Client: Which surface of the target does the binder cover? The target is a putative phage-related integrase from Bacillota, possibly just one domain of it.

Target sequence: MQIKNSTKLLLKYDVYARLLKDYLSLDEFNNLSPLTISSRRLTIVSFMNYLGDNGVASIYNCNQKNVTNYLISICNLASSTISGRTFILRHFFNYLYNASYIMYSGNEFYHFIHLMKLDG

Starting binder sequence: ELEREFENIDWSNDSDFFELLTRLLRMLAFFDDDDLEDFDPDDDDDDYPYFREIISLLIRVLRAYAKAQ

This is the structural model for those sequences.
Amino acid sequence: MQIKNSTKLLLKYDVYARLLKDYLSLDEFNNLSPLTISSRRLTIVSFMNYLGDNGVASIYNCNQKNVTNYLISICNLASSTISGRTFILRHFFNYLYNASYIMYSGNEFYHFIHLMKLDG
Amino acid sequence: ELEREFENIDWSNDSDFFELLTRLLRMLAFFDDDDLEDFDPDDDDDDYPYFREIISLLIRVLRAYAKAQ
Repeated sequence: MQIKNSTKLLLKYDVYARLLKDYLSLDEFNNLSPLTISSRRLTIVSFMNYLGDNGVASIYNCNQKNVTNYLISICNLASSTISGRTFILRHFFNYLYNASYIMYSGNEFYHFIHLMKLDG
Repeated sequence: ELEREFENIDWSNDSDFFELLTRLLRMLAFFDDDDLEDFDPDDDDDDYPYFREIISLLIRVLRAYAKAQ
């Protein structure tokens, strides 16, 4: 009878643990519902696990191609899930820029993709 | 205009896919954080007529490219 709760997706790579905690501790999260916070956590952990699974050993090594390939890797999920994860990642990258982890904001992140993929 | 470009794209050509994807992501970058899915279900889509179109097209582009692989 007990409904099995989805266990929280576990972060597989300890290198991202502090960053995850710092992001989820932002003051703007104080007014969000637990469901919204859980959804944002799920997305960021999913992305961090994707990075680690693909050999990205540090957020400082993350590039825009990693994000594009992540979006491709989830393209079979529900449309609302894909849409939501895209915006959560934009918000996360704005945070990374403001916290000096990357040189690009979330808005400039898309501009960076254009500059970096000229090898095709 | 975007729907016409989607219909004409060659999904076997990686450059065409990445070019269109980049343009869609840039269009999303023009929206403020208030335009992000903070999930206002009462939001009338007249205020953001292109936002939903861009999101829908982004998802279709991702799926079309993945299917062509």

Consultant: Mainly two helices and the loop between them. One helix presents T68, L71 and I72, the loop C75 and L77, and the other helix S79, I82, F87 and R90. The binder covers them with its second and third helices and the connecting loop. All structures here, and all verdicts on whether binding rises, falls or holds, are computed rather than measured.

Client: The first round changes the binder's S to T at position 15 and L to W at 62. S15 has no stable contact, while L62, in the third helix, rests on the target's L71 and I72.

Consultant: The pair is predicted to be harmful, and the model finds no reliable placement for it. Tryptophan may be too bulky for that hydrophobic patch, though its effect isn't separated from the threonine's.

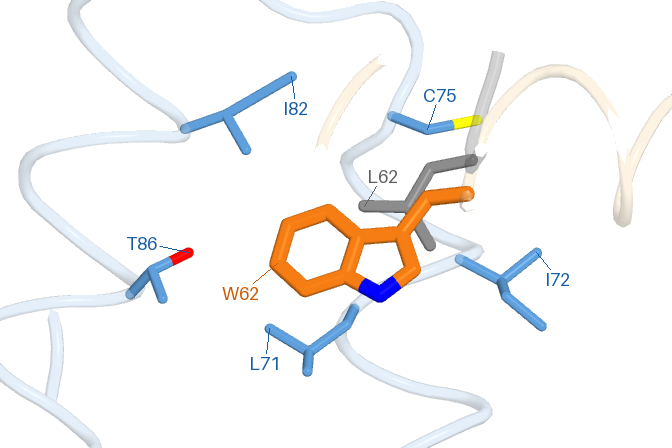
L to W at binder position 62 near the target's L71, I72 and I82, with the old side chain gray, the new one orange and target residues blue. In every panel, a dashed line is a polar contact in that particular model; only those that persist from model to model count as bonds in the text.

Client: What about A to S at position 29 and I to L at 59? A29 grazes the target's R90, and I59 sits against its S79 and I82.

Consultant: That variant is less likely to bind, by the model, and its position is uncertain. Leucine branches farther from the backbone than isoleucine and might fit differently, but the serine could equally be responsible.

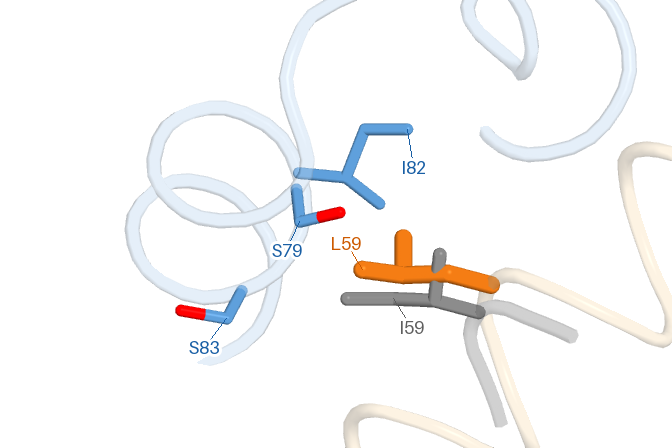
I to L at position 59, beside the target's S79, I82 and S83.

Client: Next come D to E at position 33 and R to N at 63. D33 brushes the target's R90. R63 lies against the target's C75 and hydrogen-bonds to the backbone of C75 and L77.

Consultant: The prediction is deleterious, with no trustworthy arrangement. Asparagine is probably too short to reach the backbone carbonyls that arginine can bridge.

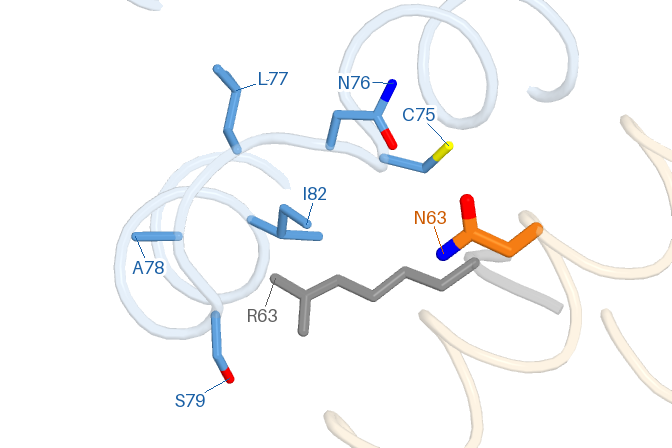
R to N at position 63, by the target's C75, L77 and S79.

Client: And S to P at position 15 with L to A at 25? Both are in the second helix, without lasting target contacts.

Consultant: Expect a weaker binder, one the model cannot place with confidence. Contacts don't explain it. Proline may disturb the helix, or alanine may leave a gap in the binder's core.

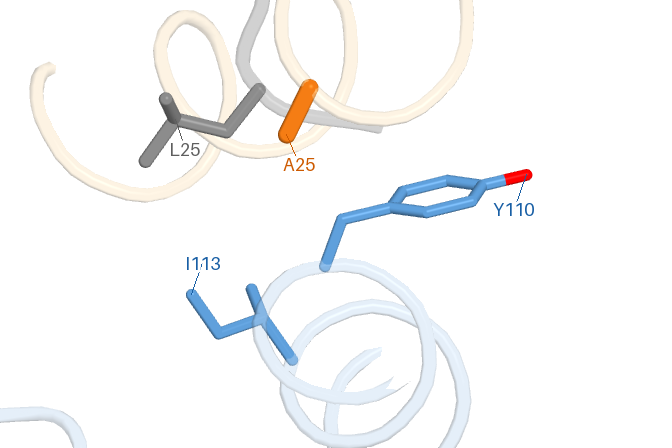
L to A at position 25, with the target's Y110 and I113.

Client: Suppose S to P at position 15 comes with L to F at 28. L28 touches the target's F87, and its backbone hydrogen-bonds to R90.

Consultant: This is inferior by the score, again without a dependable structure. The ring may crowd F87, though the proline shared with the previous round could account for both results.

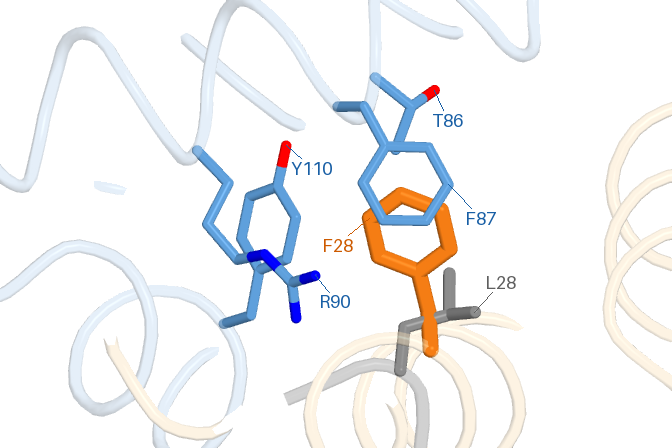
L to F at position 28, near the target's F87 and R90.

Client: What of D to Y at position 33, in the loop, and A to K at 66, in the third helix? The old residues only skim the target's R90 and C75, respectively.

Consultant: Together they are predicted to be beneficial, giving a new best design so far. The binder shifts. Y33 hydrogen-bonds to the target's R40 and leans on R40 and F87, while K66 lies along I72 and C75. Both longer side chains seem to reach surface that was little used, so neither gets sole credit.

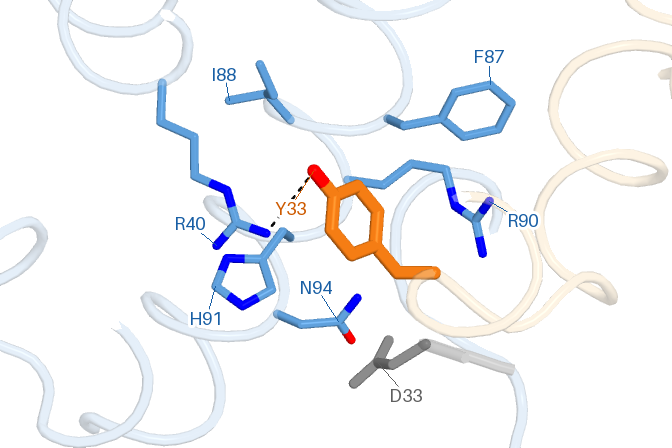
D to Y at position 33, among the target's R40, F87 and R90.

Client: Carrying Y33 and K66 forward, we have L to I at position 21 and L to V at 36. L21 meets the target's T68, and L36 its F87.

Consultant: These are predicted to be neutral, so the best design so far stays. I21 and V36 keep the same partners, suggesting that both sites accept a similar aliphatic side chain.

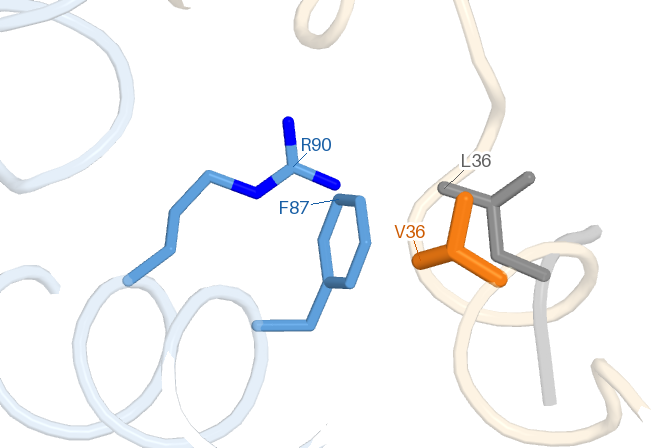
L to V at position 36, next to the target's F87 and R90.

Client: Then R to V at position 26 and F to H at 31? R26 has no steady partner on the target, and F31's backbone hydrogen-bonds to R90.

Consultant: The model makes binding less likely and leaves the placement unresolved. Histidine could make the same backbone bond, so the cause may be internal: valine suits helices poorly, and phenylalanine may support the loop.

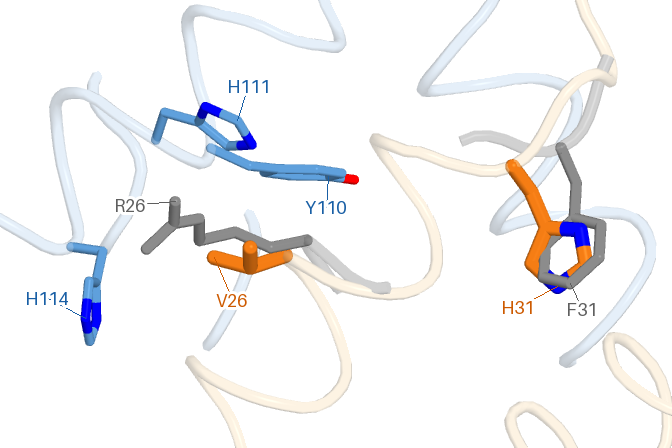
R to V at position 26 and F to H at 31, with the target's Y110, H111 and H114.

Client: How do F to H at position 18 and F to W at 51 fare? F18 rests on the target's T68, and F51 on its F87.

Consultant: By the score, the variant is inferior. The binder moves, and H18 touches the target's K65 instead of T68, while W51 stays on F87. The binder's I55 gains T86, and its P41 loses S80. Giving up the ring's contact with T68 may matter, but so may the extra bulk at 51.

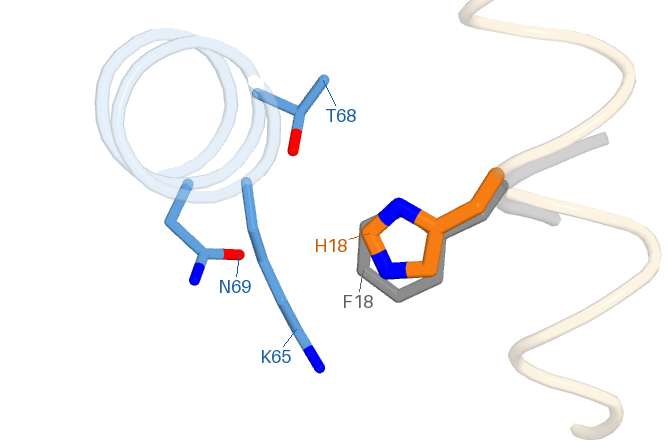
F to H at position 18, beside the target's K65, T68 and N69.

Client: Now D to H at position 32 and R to Y at 63. D32 has no regular target contact, and R63 holds the backbone of the target's C75 and L77.

Consultant: This is predicted to be very harmful, with no credible docking. Tyrosine, like asparagine, lacks arginine's charge and flexible reach. That fits both replacements at 63, although each came with a second mutation.

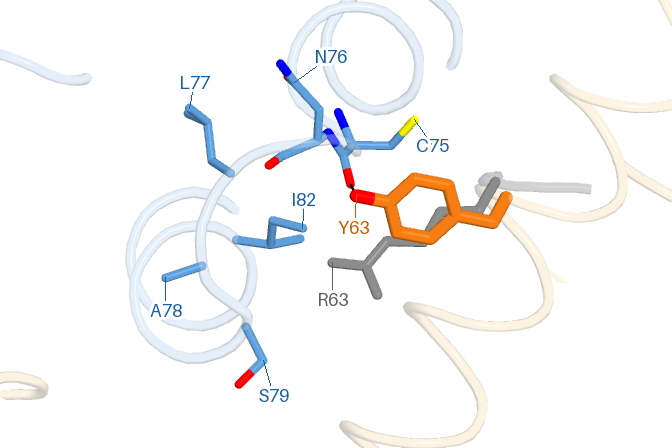
R to Y at position 63, by the target's C75, L77 and S79.

Client: What about R to P at position 26 and F to T at 30? Neither second-helix residue consistently touches the target.

Consultant: A weaker binder is expected, and its placement is doubtful. With no contact to lose, I suspect the fold, since proline interrupts a helix's hydrogen bonds and threonine also favors helices little.

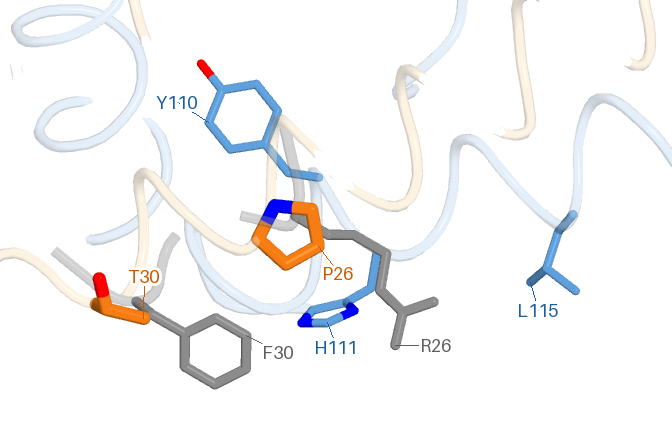
R to P at position 26 and F to T at 30, with the target's Y110, H111 and L115.

Client: Take P to E at position 41 and K to N at 66. The loop's P41 touches the target's S80, and K66 its I72 and C75.

Consultant: They are predicted to be deleterious, and no clear complex emerges. Asparagine lacks lysine's long carbon stretch, and losing proline may loosen the loop.

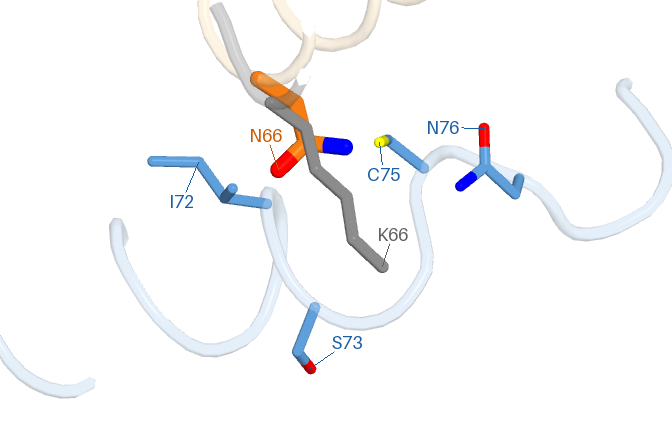
K to N at position 66, near the target's I72 and C75.

Client: And F to L at position 30 with L to D at 36? F30 has no persistent target contact, while L36 lies on F87.

Consultant: Binding becomes less likely, by the model, which settles on no firm arrangement. Aspartate is probably a poor neighbor for a nonpolar ring, whereas valine was tolerated. Losing F30 may also contribute.

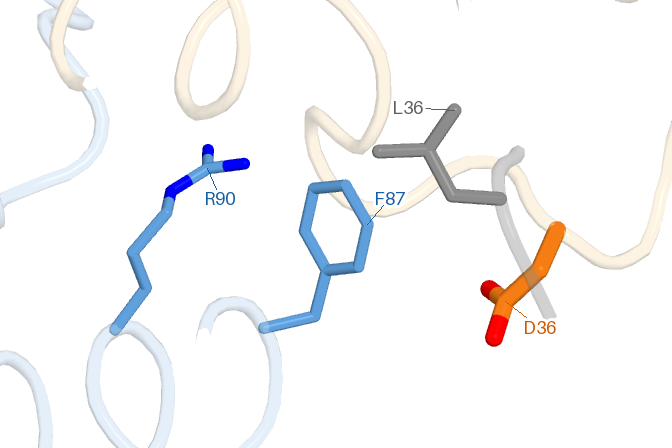
L to D at position 36, overlaid on the earlier design's pose, by the target's F87 and R90.

Client: Next is Y to E at position 33 with I to E at 55. Y33 engages the target's R40 and F87, and I55, in the third helix, touches its S83 and F87.

Consultant: The result is inferior by the score and can't be placed reliably. Glutamate might pair with R40, but both mutations replace nonpolar surface near F87 with charge, which is probably costly.

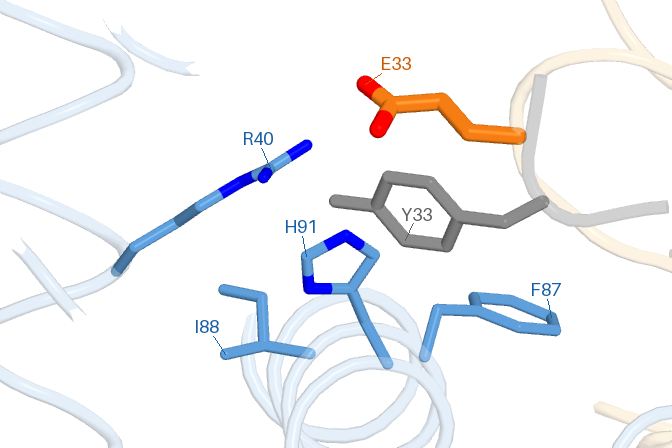
Y to E at position 33, overlaid on the earlier design's pose, near the target's R40 and F87.

Client: What if I to E at position 55 accompanies T to D at 22? T22, in the second helix, just reaches the target's Q64.

Consultant: That is predicted to be harmful too, with an uncertain structure. The shared glutamate points toward a need for hydrophobicity at 55, without clearing the aspartate.

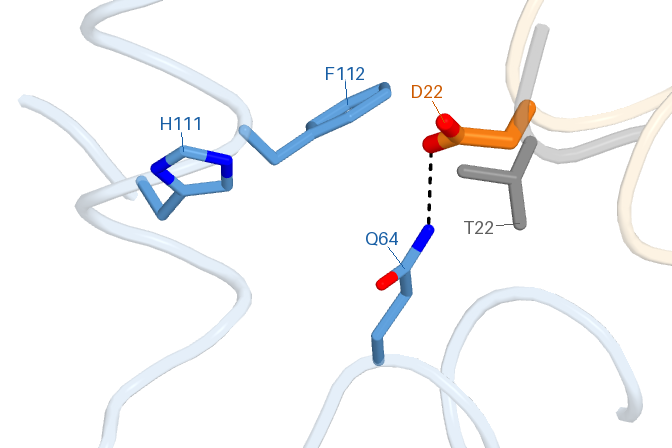
T to D at position 22, with the target's Q64, H111 and F112.

Client: Then L to I at position 25 and L to Y at 62? L25 now contacts the target's F112, and L62 its L71, I72 and C75.

Consultant: The model expects a much weaker binder and offers no convincing placement. Both aromatic replacements at 62 accompany a decline, suggesting a space sized for leucine. However, both variants at 25 also decline.

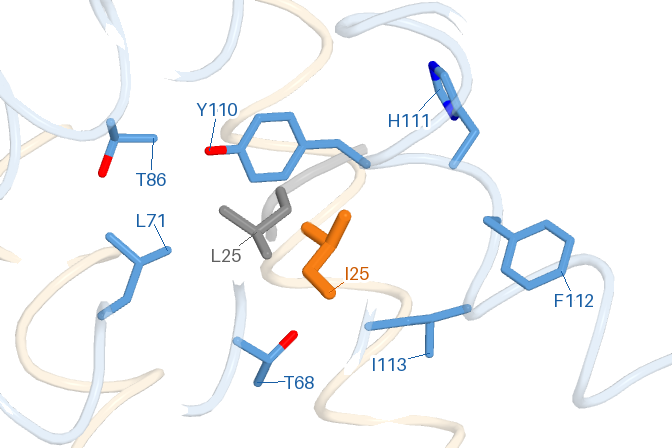
L to I at position 25, near the target's L71, T86 and F112.

Client: How about F to Y at position 18 and R to A at 26? F18 sits on the target's T68, and R26 has no fixed partner.

Consultant: This pair is predicted to be helpful and becomes the best design so far. Y18 keeps T68 and adds a hydrogen bond to the target's N69. A26 grazes Y110 and H111, and the binder's L25 leaves F112. The new hydroxyl plausibly helps, but so might alanine, which favors helices far more than the valine or proline tried there.

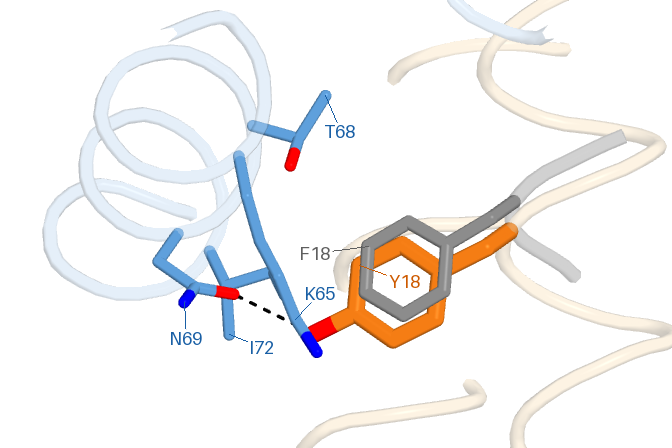
F to Y at position 18, beside the target's T68, N69 and I72.

Client: Keeping Y18 and A26, we add T to N at position 22 and F to Y at 51. T22 now touches the target's I113, and F51 its F87.

Consultant: A much stronger binder is expected, and both mutations carry forward. N22 hydrogen-bonds to the target's Q64, while Y51 only brushes S83. The binder's Y18 gains K65 and its E37 gains F87, while L28 loses F87 and Y33 loses H91. A neutral amide may suit Q64 better than the aspartate tried earlier, but the gain could also come from this wider rearrangement.

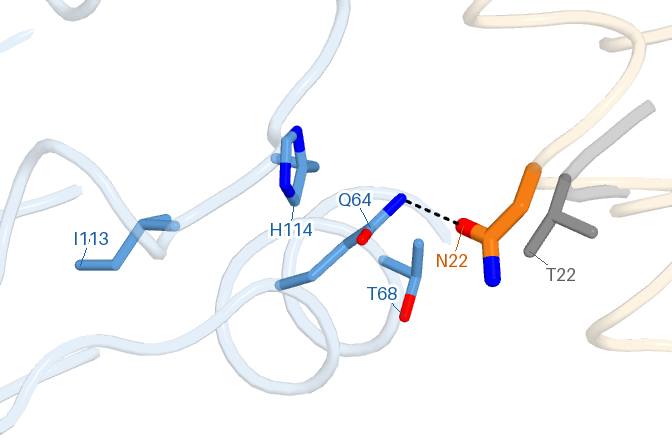
T to N at position 22, near the target's Q64, T68 and I113.

Client: And A to V at position 29 with L to F at 36? A29's backbone hydrogen-bonds to the target's R90, and L36 rests on F87.

Consultant: They are predicted to be strongly deleterious. V29 keeps its bond and adds the target's N107, and F36 still meets F87. The binder's L28 regains F87, but its E37 loses that contact and L25 loses L71. The larger side chains may push their neighbors out of place.

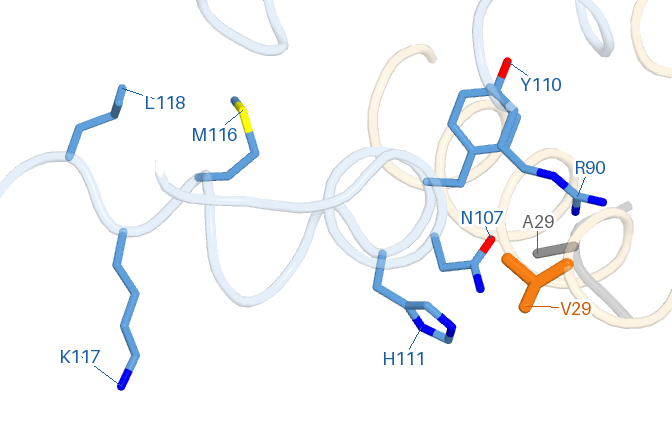
A to V at position 29, with the target's R90, N107 and Y110.

Client: Which design is best overall, and what does this target want?

Consultant: The one carrying Y18, N22, A26, Y33, Y51 and K66. It is far superior to the start by the score, and its modelled interface is confident.

Final sequence: ELEREFENIDWSNDSDFYELLNRLLAMLAFFDYDDLEDFDPDDDDDDYPYYREIISLLIRVLRAYKKAQ

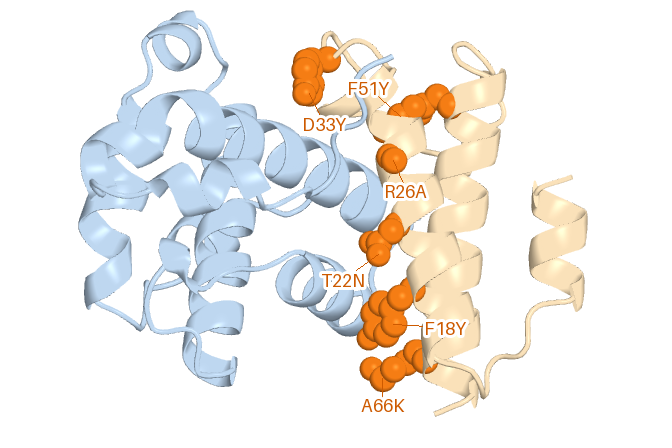
The final complex, with the target pale blue, the binder pale orange and side chains that differ from the start as orange spheres.

Since mutations came in pairs, single-position preferences are inferences. The predictions favor a hydrophobic center, with the binder's F17, L25, L62 and Y65 over the target's L71 and I72, L21 on T68, and I59 against I82. They favor isoleucine at 55 and a modest aliphatic residue at 36, beside F87.

Around that center, they favor well-matched polar groups: the binder's Y18 for N69, N22 for Q64, E37 for a salt bridge to R40, and R63 for the backbone of C75 and L77. Lysine at 66 reaches C75, and alanine at 29 offers its backbone to R90. Y33 and Y51 arrive with predicted gains but make no steady final contact, so their role is uncertain.

The predictions discourage aromatics at 62, replacing R63, acidic residues at 36 or 55, extra bulk at 29 and 36 together, and proline in the second helix.